# Shaping a nanobody against a RelE/ParE family toxin

A tryptophan juts from a helix of the target, a type II toxin-antitoxin system RelE/ParE family toxin from a Chloroflexota bacterium. All three binding loops (CDRs) of the starting nanobody meet at this residue.

Target sequence: MKHAETDSFWADWSRLNSSERELFKDAVRALNDALAERGLRAVPEWPPKLRVRPMTGRPGIWELTWSFAGSDGRATFEIADFDGQPGIRWRRVGRYDVYAQP

Starting nanobody: QVQLQESGGGLVQAGGSLRLSCAASGIISNVKSVAWYRQTPGKQRERIAIIRLLGGPEYVDSVKGRFTISRDDAKNTMYLQMNSLIPEDTAVYYCNLGARESGRSVEFWGRGTQVTVSS

Predicted structure:
Amino acid sequence: MKHAETDSFWADWSRLNSSERELFKDAVRALNDALAERGLRAVPEWPPKLRVRPMTGRPGIWELTWSFAGSDGRATFEIADFDGQPGIRWRRVGRYDVYAQP
Amino acid sequence: QVQLQESGGGLVQAGGSLRLSCAASGIISNVKSVAWYRQTPGKQRERIAIIRLLGGPEYVDSVKGRFTISRDDAKNTMYLQMNSLIPEDTAVYYCNLGARESGRSVEFWGRGTQVTVSS
Repeated sequence: MKHAETDSFWADWSRLNSSERELFKDAVRALNDALAERGLRAVPEWPPKLRVRPMTGRPGIWELTWSFAGSDGRATFEIADFDGQPGIRWRRVGRYDVYAQP
Repeated sequence: QVQLQESGGGLVQAGGSLRLSCAASGIISNVKSVAWYRQTPGKQRERIAIIRLLGGPEYVDSVKGRFTISRDDAKNTMYLQMNSLIPEDTAVYYCNLGARESGRSVEFWGRGTQVTVSS
């Protein structure tokens, strides 16, 4: 799966500890496995243990939620074009506070 | 400053195996990718294997199934296991590390190690 990360994502990433980074990587792995079976077309079918949905009021932005060691982890992403192939651009990673500037 | 140092190259008979290592010195924060490239004389350097931050290993078709890229974070070292070698694999092999520093993408390269596969 093609992917990229924004400057905001890298700033968020630098503030995560190693345990938090591994939990996010696990969530991304589950997401990528689901996309390998279905693709990024029209209406994605996400695994039930991941909460993936379009972000209300923010066209083109998606939210991902997963279990993050006693609270919910939150990430935002957009679907982008990478040389004619669809992929994911990760925008934010953290907890509920990422929704203030998704 | 990050420095990369390859080892493990050499002469091997066709059908044989080699394991290349690439040790990184210095502090590496925000690693985006680790990769192996190879180059034969008169040709452009070709990326043959890569691991990205949020993905698994990827390979060009010519090495898929025979080569395996891996990383040992505790030793700050990258590897390329090369099996079922053929004379066409003869090249200088380079390790490459992509990182994010101070809002910029940067790359680091090793000096290269020669692999020669005899028939």

The tryptophan is the target's W10. Numbering is sequential along each chain and follows no antibody scheme. All structures, and all verdicts on whether a mutation helps, hurts or preserves binding, are computed rather than measured. Each round starts from the best design so far and is compared with it.

## Round 1: R100D

The binder's R100, in CDR3, forms a salt bridge with target D7 and rests on W10. With aspartate there, the model finds the design less likely to bind. No reliable pose emerges, plausibly because the new negative charge repels D7.

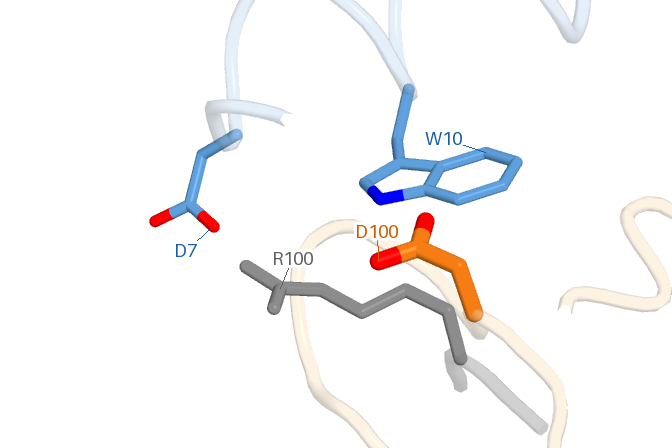
R100D is shown with the old side chain in gray, the new one in orange, and target D7 and W10 in blue. The close-ups each come from a single predicted structure, whose polar contacts are dashed; a bond that most other predictions lack is treated as absent in the text.

## Round 2: R100H/S105D

The same arginine, beside target D7 and W10, becomes histidine, while CDR3's S105, which has no stable target contact, becomes aspartate. By the model, this design is more likely to bind, and both mutations are carried forward.

H100 hydrogen-bonds to D7 and lies against W10; D105 also lacks a stable contact. A polar ring may suit this acidic and aromatic pair, though neither mutation is tested alone.

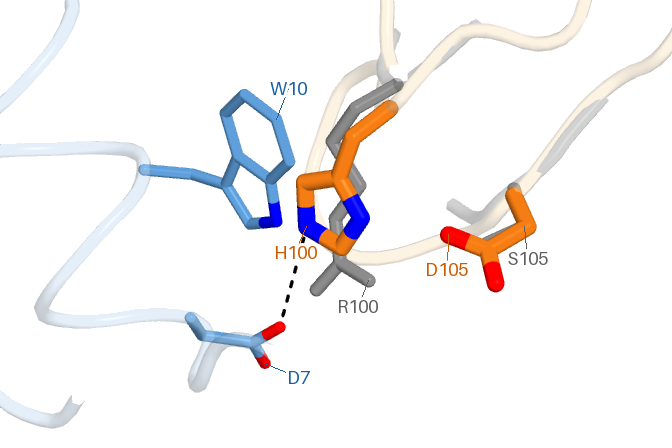
R100H/S105D is shown with target D7 and W10.

## Round 3: N30L

In CDR1, N30 leans on target W10. Changing it to leucine makes predicted binding far less likely. L30 only grazes target W10, W13 and S14, suggesting that a branched hydrocarbon fits poorly against this stretch of helix.

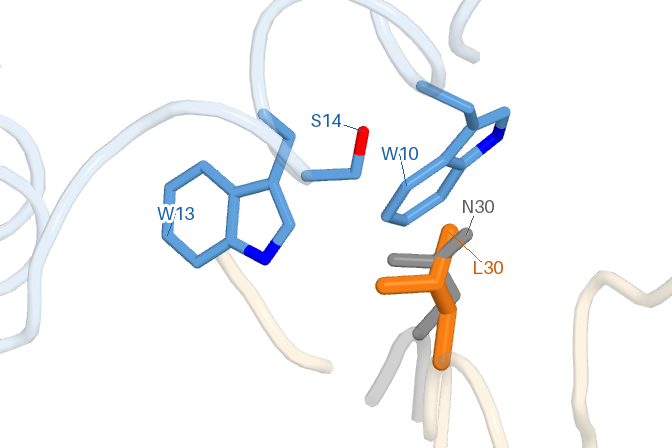
N30L appears with target W10, W13 and S14.

## Round 4: G55E

G55, in CDR2, hardly reaches target H3. The model rates glutamate here as more likely to bind, so G55E joins the best design so far.

E55 lies against H3 and hydrogen-bonds to its backbone, probably supplying a grip that glycine lacks. Elsewhere, the binder's framework D73 gains a salt bridge with target K25, while its R52 loses contact with H3.

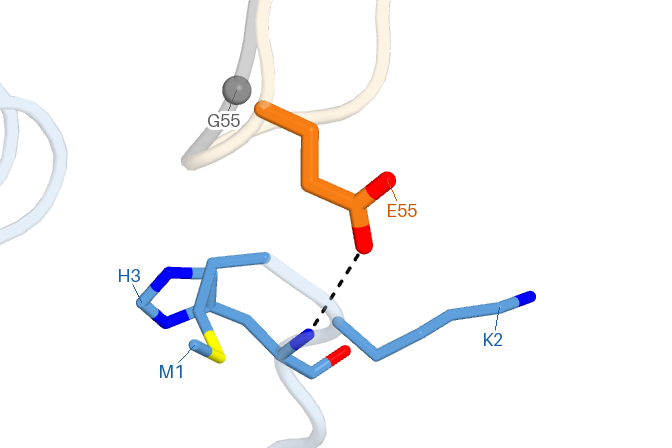
G55E is drawn with target M1, K2 and H3.

## Round 5: S29Q

CDR1's S29 hydrogen-bonds to target R21 through both backbone and side chain. Glutamine leaves the modelled chance of binding about the same, and serine stays. Q29 merely brushes R21, so those bonds appear to contribute little.

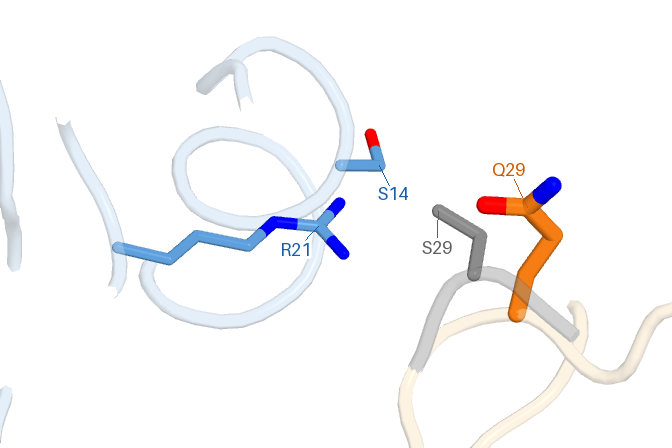
S29Q is shown with target S14 and R21.

## Round 6: L54S

L54, in CDR2, nestles among target H3, F24, V28 and W90 and makes a backbone hydrogen bond to target N32. The serine variant is less likely to bind, by the model. S54 keeps the hydrogen bond and the H3 contact but loses the rest, presumably leaving a hydrophobic pocket unfilled.

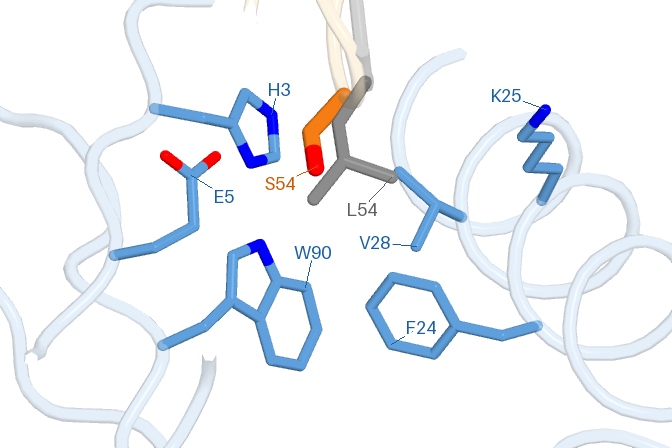
L54S appears among target H3, E5, F24, K25, V28 and W90.

## Round 7: L53F

The neighbouring binder residue, L53, touches target F9, W10 and W13. Phenylalanine makes binding more likely in the model and is carried forward. F53 retains those partners and also reaches target E5. Its broad ring probably covers this aromatic patch more fully than leucine can.

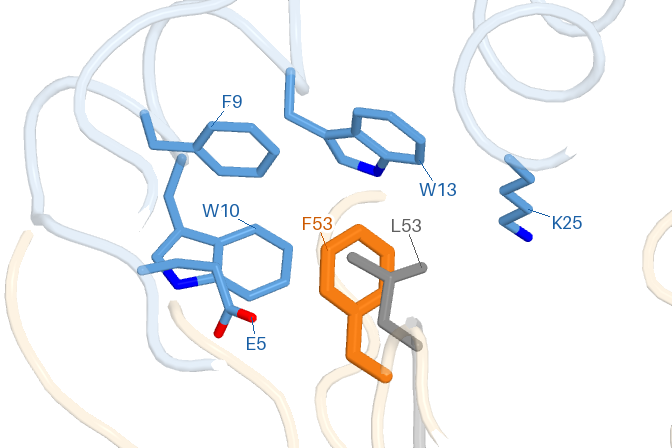
L53F is drawn with target E5, F9, W10, W13 and K25.

## Round 8: E55W

In the best design so far, binder E55 touches target K2 and H3, forming a salt bridge with K2 and a hydrogen bond to the H3 backbone. Predicted binding becomes less likely with tryptophan.

W55 still touches both residues but makes neither polar interaction, which may explain the decline. Binder N30 also loses a hydrogen bond to the W10 backbone. Binder R52 no longer sits near the similarly charged K2, but any relief is apparently insufficient.

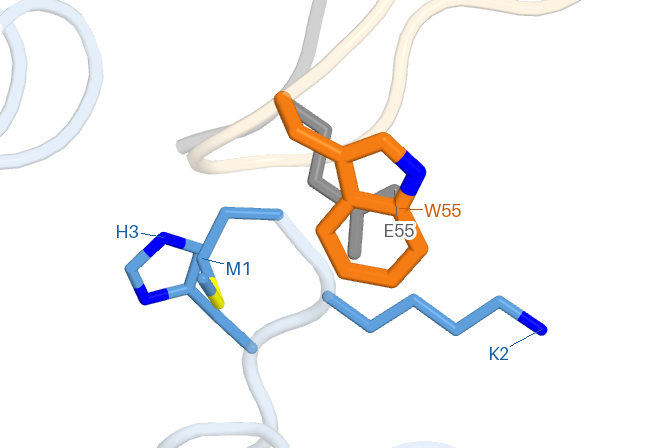
E55W is shown with target M1, K2 and H3.

## Round 9: L54F

Phenylalanine replaces binder L54 in the pocket formed by target H3, F24, V28 and W90. The model judges the result far less likely to bind.

F54 keeps leucine's contacts and adds target F9 and K25, yet CDR1 loses the hydrogen bonds from S29 to target R21 and from N30 to target W10. The ring may be too bulky, shifting the nanobody: touching more of the target need not mean fitting better.

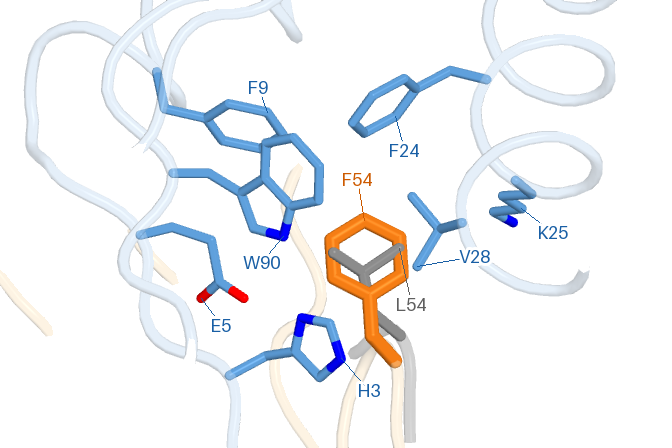
L54F appears among target H3, E5, F9, F24, K25, V28 and W90.

## Round 10: V31I

V31, in CDR1, makes only glancing contact with target W10. With isoleucine, the design is about as likely to bind, by the model, and valine stays. I31 remains just as peripheral, so the extra methyl group seems to find little use. Binder S29 gains a backbone hydrogen bond to target W13 without evident benefit.

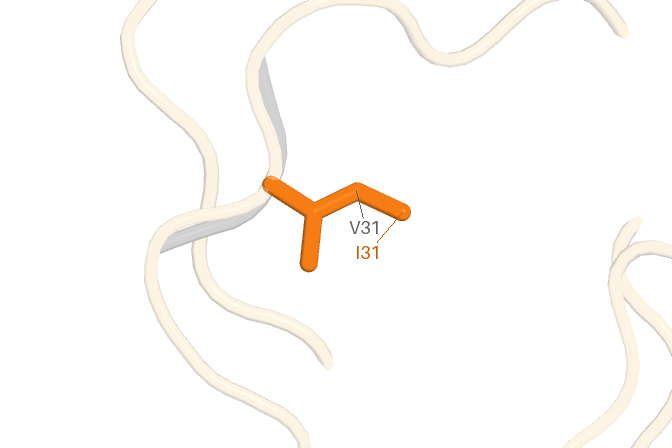
V31I is shown with no target residue near enough to draw.

## Round 11: H100L

Binder H100 hydrogen-bonds to target D7 and sits against W10. Leucine in its place lowers the computed likelihood of binding.

L100 still meets W10 but cannot bond to D7, and binder N30 loses its bond to the W10 backbone. Together with R100D, this suggests that the position needs a hydrogen-bond donor for D7.

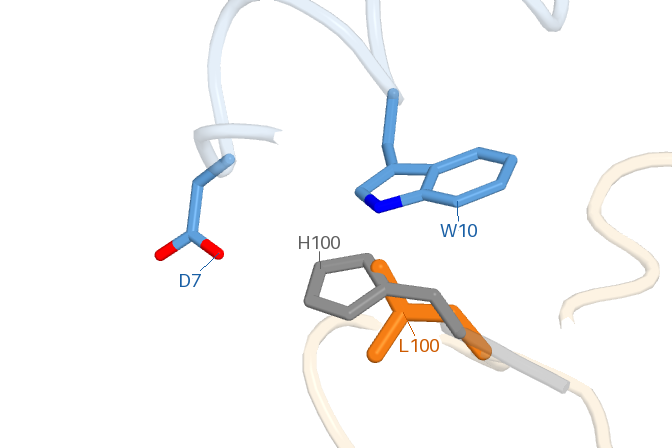
H100L is drawn with target D7 and W10.

## Round 12: V31G/L54R

Binder V31, at the fringe of target W10, becomes glycine, and L54, lodged against target H3, F24, V28 and W90, becomes arginine. Binding is far less likely, according to the model, which finds no convincing pose. Burying a charge in the pocket is a plausible cause, but glycine could also loosen CDR1, and the effects cannot be separated.

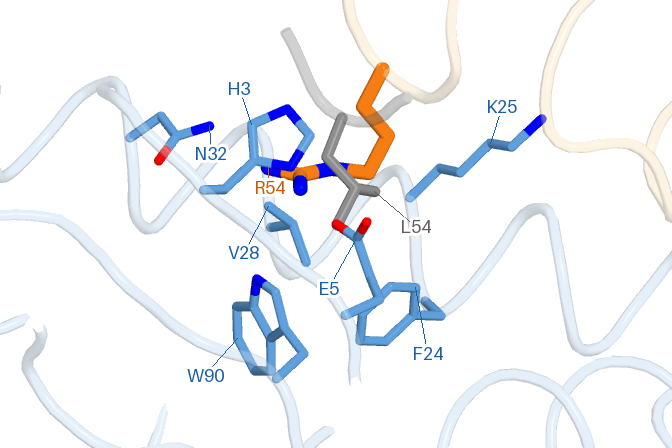
L54R appears among target H3, E5, F24, K25, V28, N32 and W90.

## Round 13: L54V

Valine shortens binder L54, which spans target H3, F24, V28 and W90. This design comes out far less likely to bind in the model.

V54 touches only V28. Binder F53 picks up H3 and F24, while E55 loses its packing against target K2 and its bond to the H3 backbone. CDR2 seems to rearrange around the short, branched side chain, which may be why valine costs more than serine.

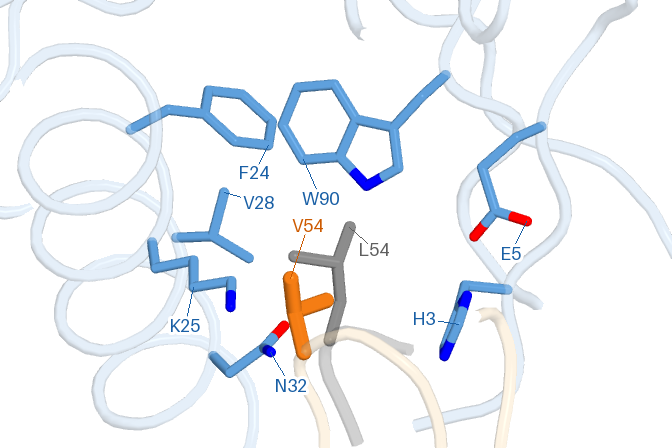
L54V is shown with target H3, E5, F24, K25, V28, N32 and W90.

## Round 14: N30P/F53T

Proline replaces binder N30, which touches target W10 and bonds to its backbone, and threonine replaces F53, which covers target E5, F9, W10 and W13. The modelled likelihood of binding drops sharply.

P30 touches W10 without the hydrogen bond, and T53 keeps only W10 and W13. Binder L54 gains target E5 and F9 but loses its bond to N32, among other shifts. A stiffened CDR1, the missing aromatic ring, or both could be responsible.

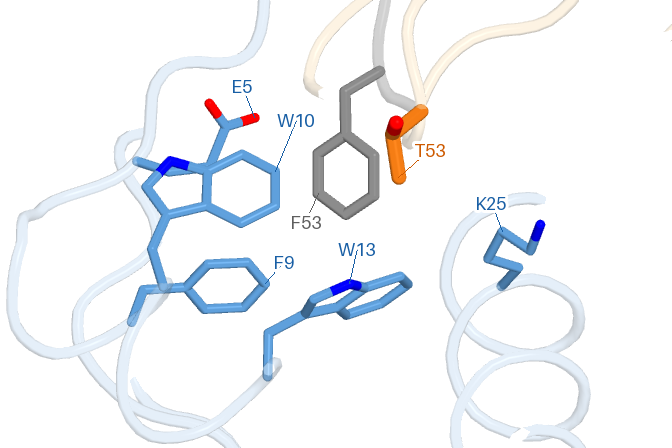
F53T is drawn with target E5, F9, W10, W13 and K25.

## Round 15: K32I/L54I

Isoleucine replaces both CDR1's K32, which lies along target W10, and CDR2's L54, in the pocket around target F24 and V28. By the model, the pair leaves the nanobody far less likely to bind. There is no dependable pose, so contacts cannot explain why. Isoleucine branches near the backbone as valine does and may share its difficulty, but losing K32 could matter too.

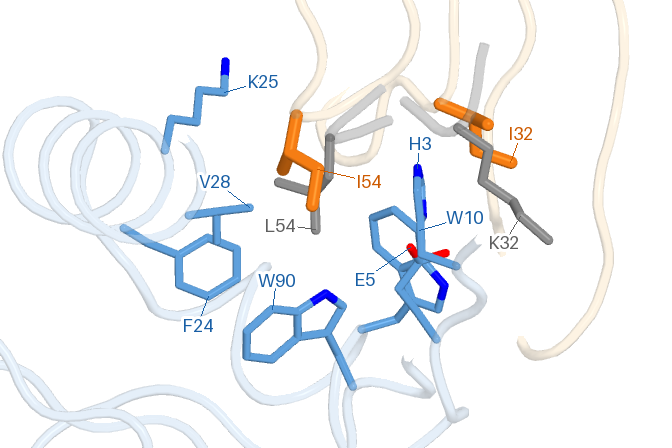
K32I/L54I appears with target H3, E5, W10, F24, K25, V28 and W90.

## Round 16: L54D

Aspartate takes the place of binder L54 against target H3, F24, V28 and W90. The prediction is that binding becomes far less likely, and no pose can be trusted. Although aspartate resembles leucine in outline, stripping water from its charge to enter a hydrophobic pocket is probably too costly.

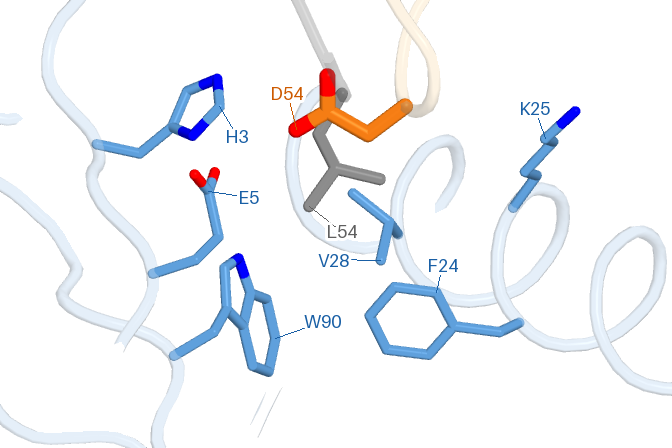
L54D is shown among target H3, E5, F24, K25, V28 and W90.

## Round 17: F53M/E55K

Binder F53, on the target's aromatic patch, becomes methionine, and E55, the partner of target K2 and H3, becomes lysine. The model considers this combination far less likely to bind.

M53 holds target F9, W10 and W13 but loses E5. K55 touches H3 and bonds to the backbone of target M1, giving up the K2 salt bridge and the H3 backbone bond. Reversing the charge near K2 likely hurts, though removing the ring may contribute.

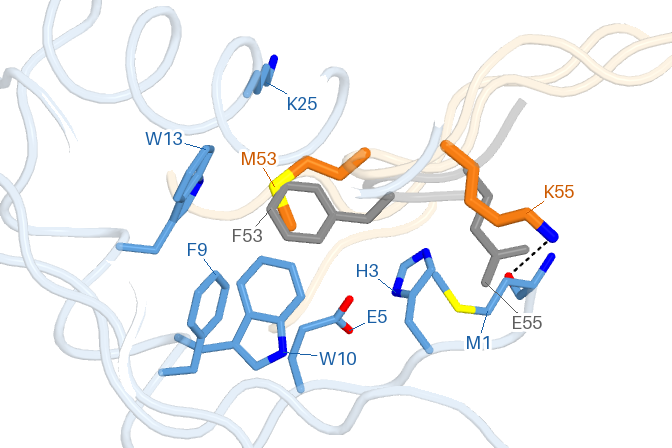
F53M/E55K is drawn with target M1, H3, E5, F9, W10, W13 and K25.

## Round 18: N30S

Binder N30 rests on target W10 and hydrogen-bonds to its backbone. Serine makes no clear difference to the predicted chance of binding, so asparagine stays.

S30 keeps the packing without the bond, and binder S29 switches its backbone hydrogen bond from target R21 to W13. Given the leucine result, being compact and polar may matter more here than any particular bond.

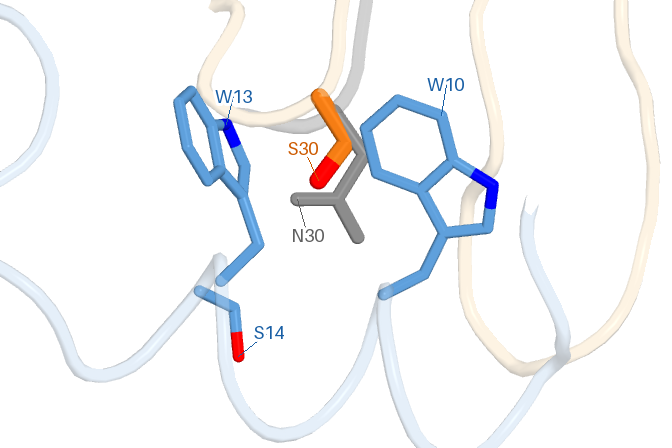
N30S appears with target W10, W13 and S14.

## Round 19: S29W

Tryptophan replaces binder S29, which makes a backbone hydrogen bond to target R21. The model finds the two designs about equally likely to bind, and serine is retained. W29 lies against R21 and makes a backbone hydrogen bond to target W13. As with glutamine, there seems to be room for a larger side chain but little reward.

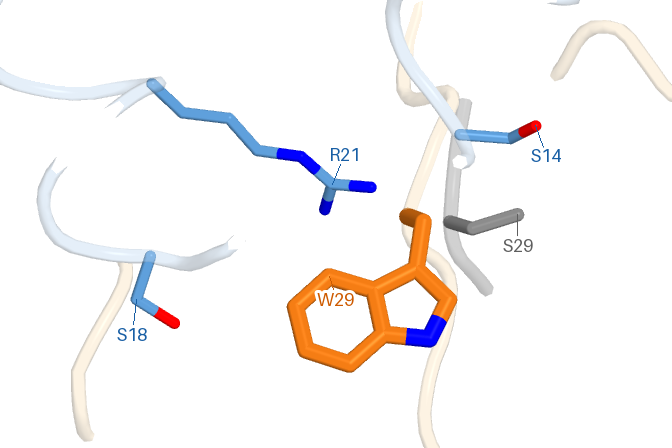
S29W is shown with target S14, S18 and R21.

## The resulting design

The best design overall is the one from round 7, carrying L53F/G55E/R100H/S105D. By the model, it is far more likely to bind than the starting nanobody, although confidence in its predicted interface is only moderate.

Final nanobody: QVQLQESGGGLVQAGGSLRLSCAASGIISNVKSVAWYRQTPGKQRERIAIIRFLEGPEYVDSVKGRFTISRDDAKNTMYLQMNSLIPEDTAVYYCNLGAHESGRDVEFWGRGTQVTVSS

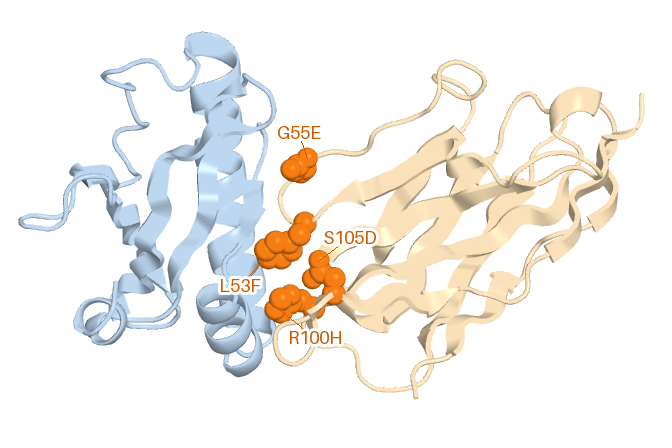
The whole final complex shows the target in pale blue and the binder in pale orange, with side chains that differ from the start as orange spheres.

## What this target wants from a binder

The predictions favor an interface built around CDR2. Binder position 54 does best with leucine in the pocket of target H3, F24, V28 and W90. Position 53 favors phenylalanine against target F9, W10 and W13, and position 55 favors glutamate, which pairs with target K2 and bonds to the H3 backbone.

Around target W10, the favored binder has a compact polar residue at 30, such as asparagine or serine, and a residue at 100 that can donate a hydrogen bond to target D7. Histidine does best there, though only tested alongside D105. Binder K32 against W10 and D73 against target K25 also make contact, but their separate contributions are untested. Positions 29 and 31 tolerate the single mutations tried without gaining from them.

The predictions argue against shrinking, enlarging or charging L54, placing leucine at 30, putting leucine or aspartate at 100, and trading the polar interactions of E55 for bulk.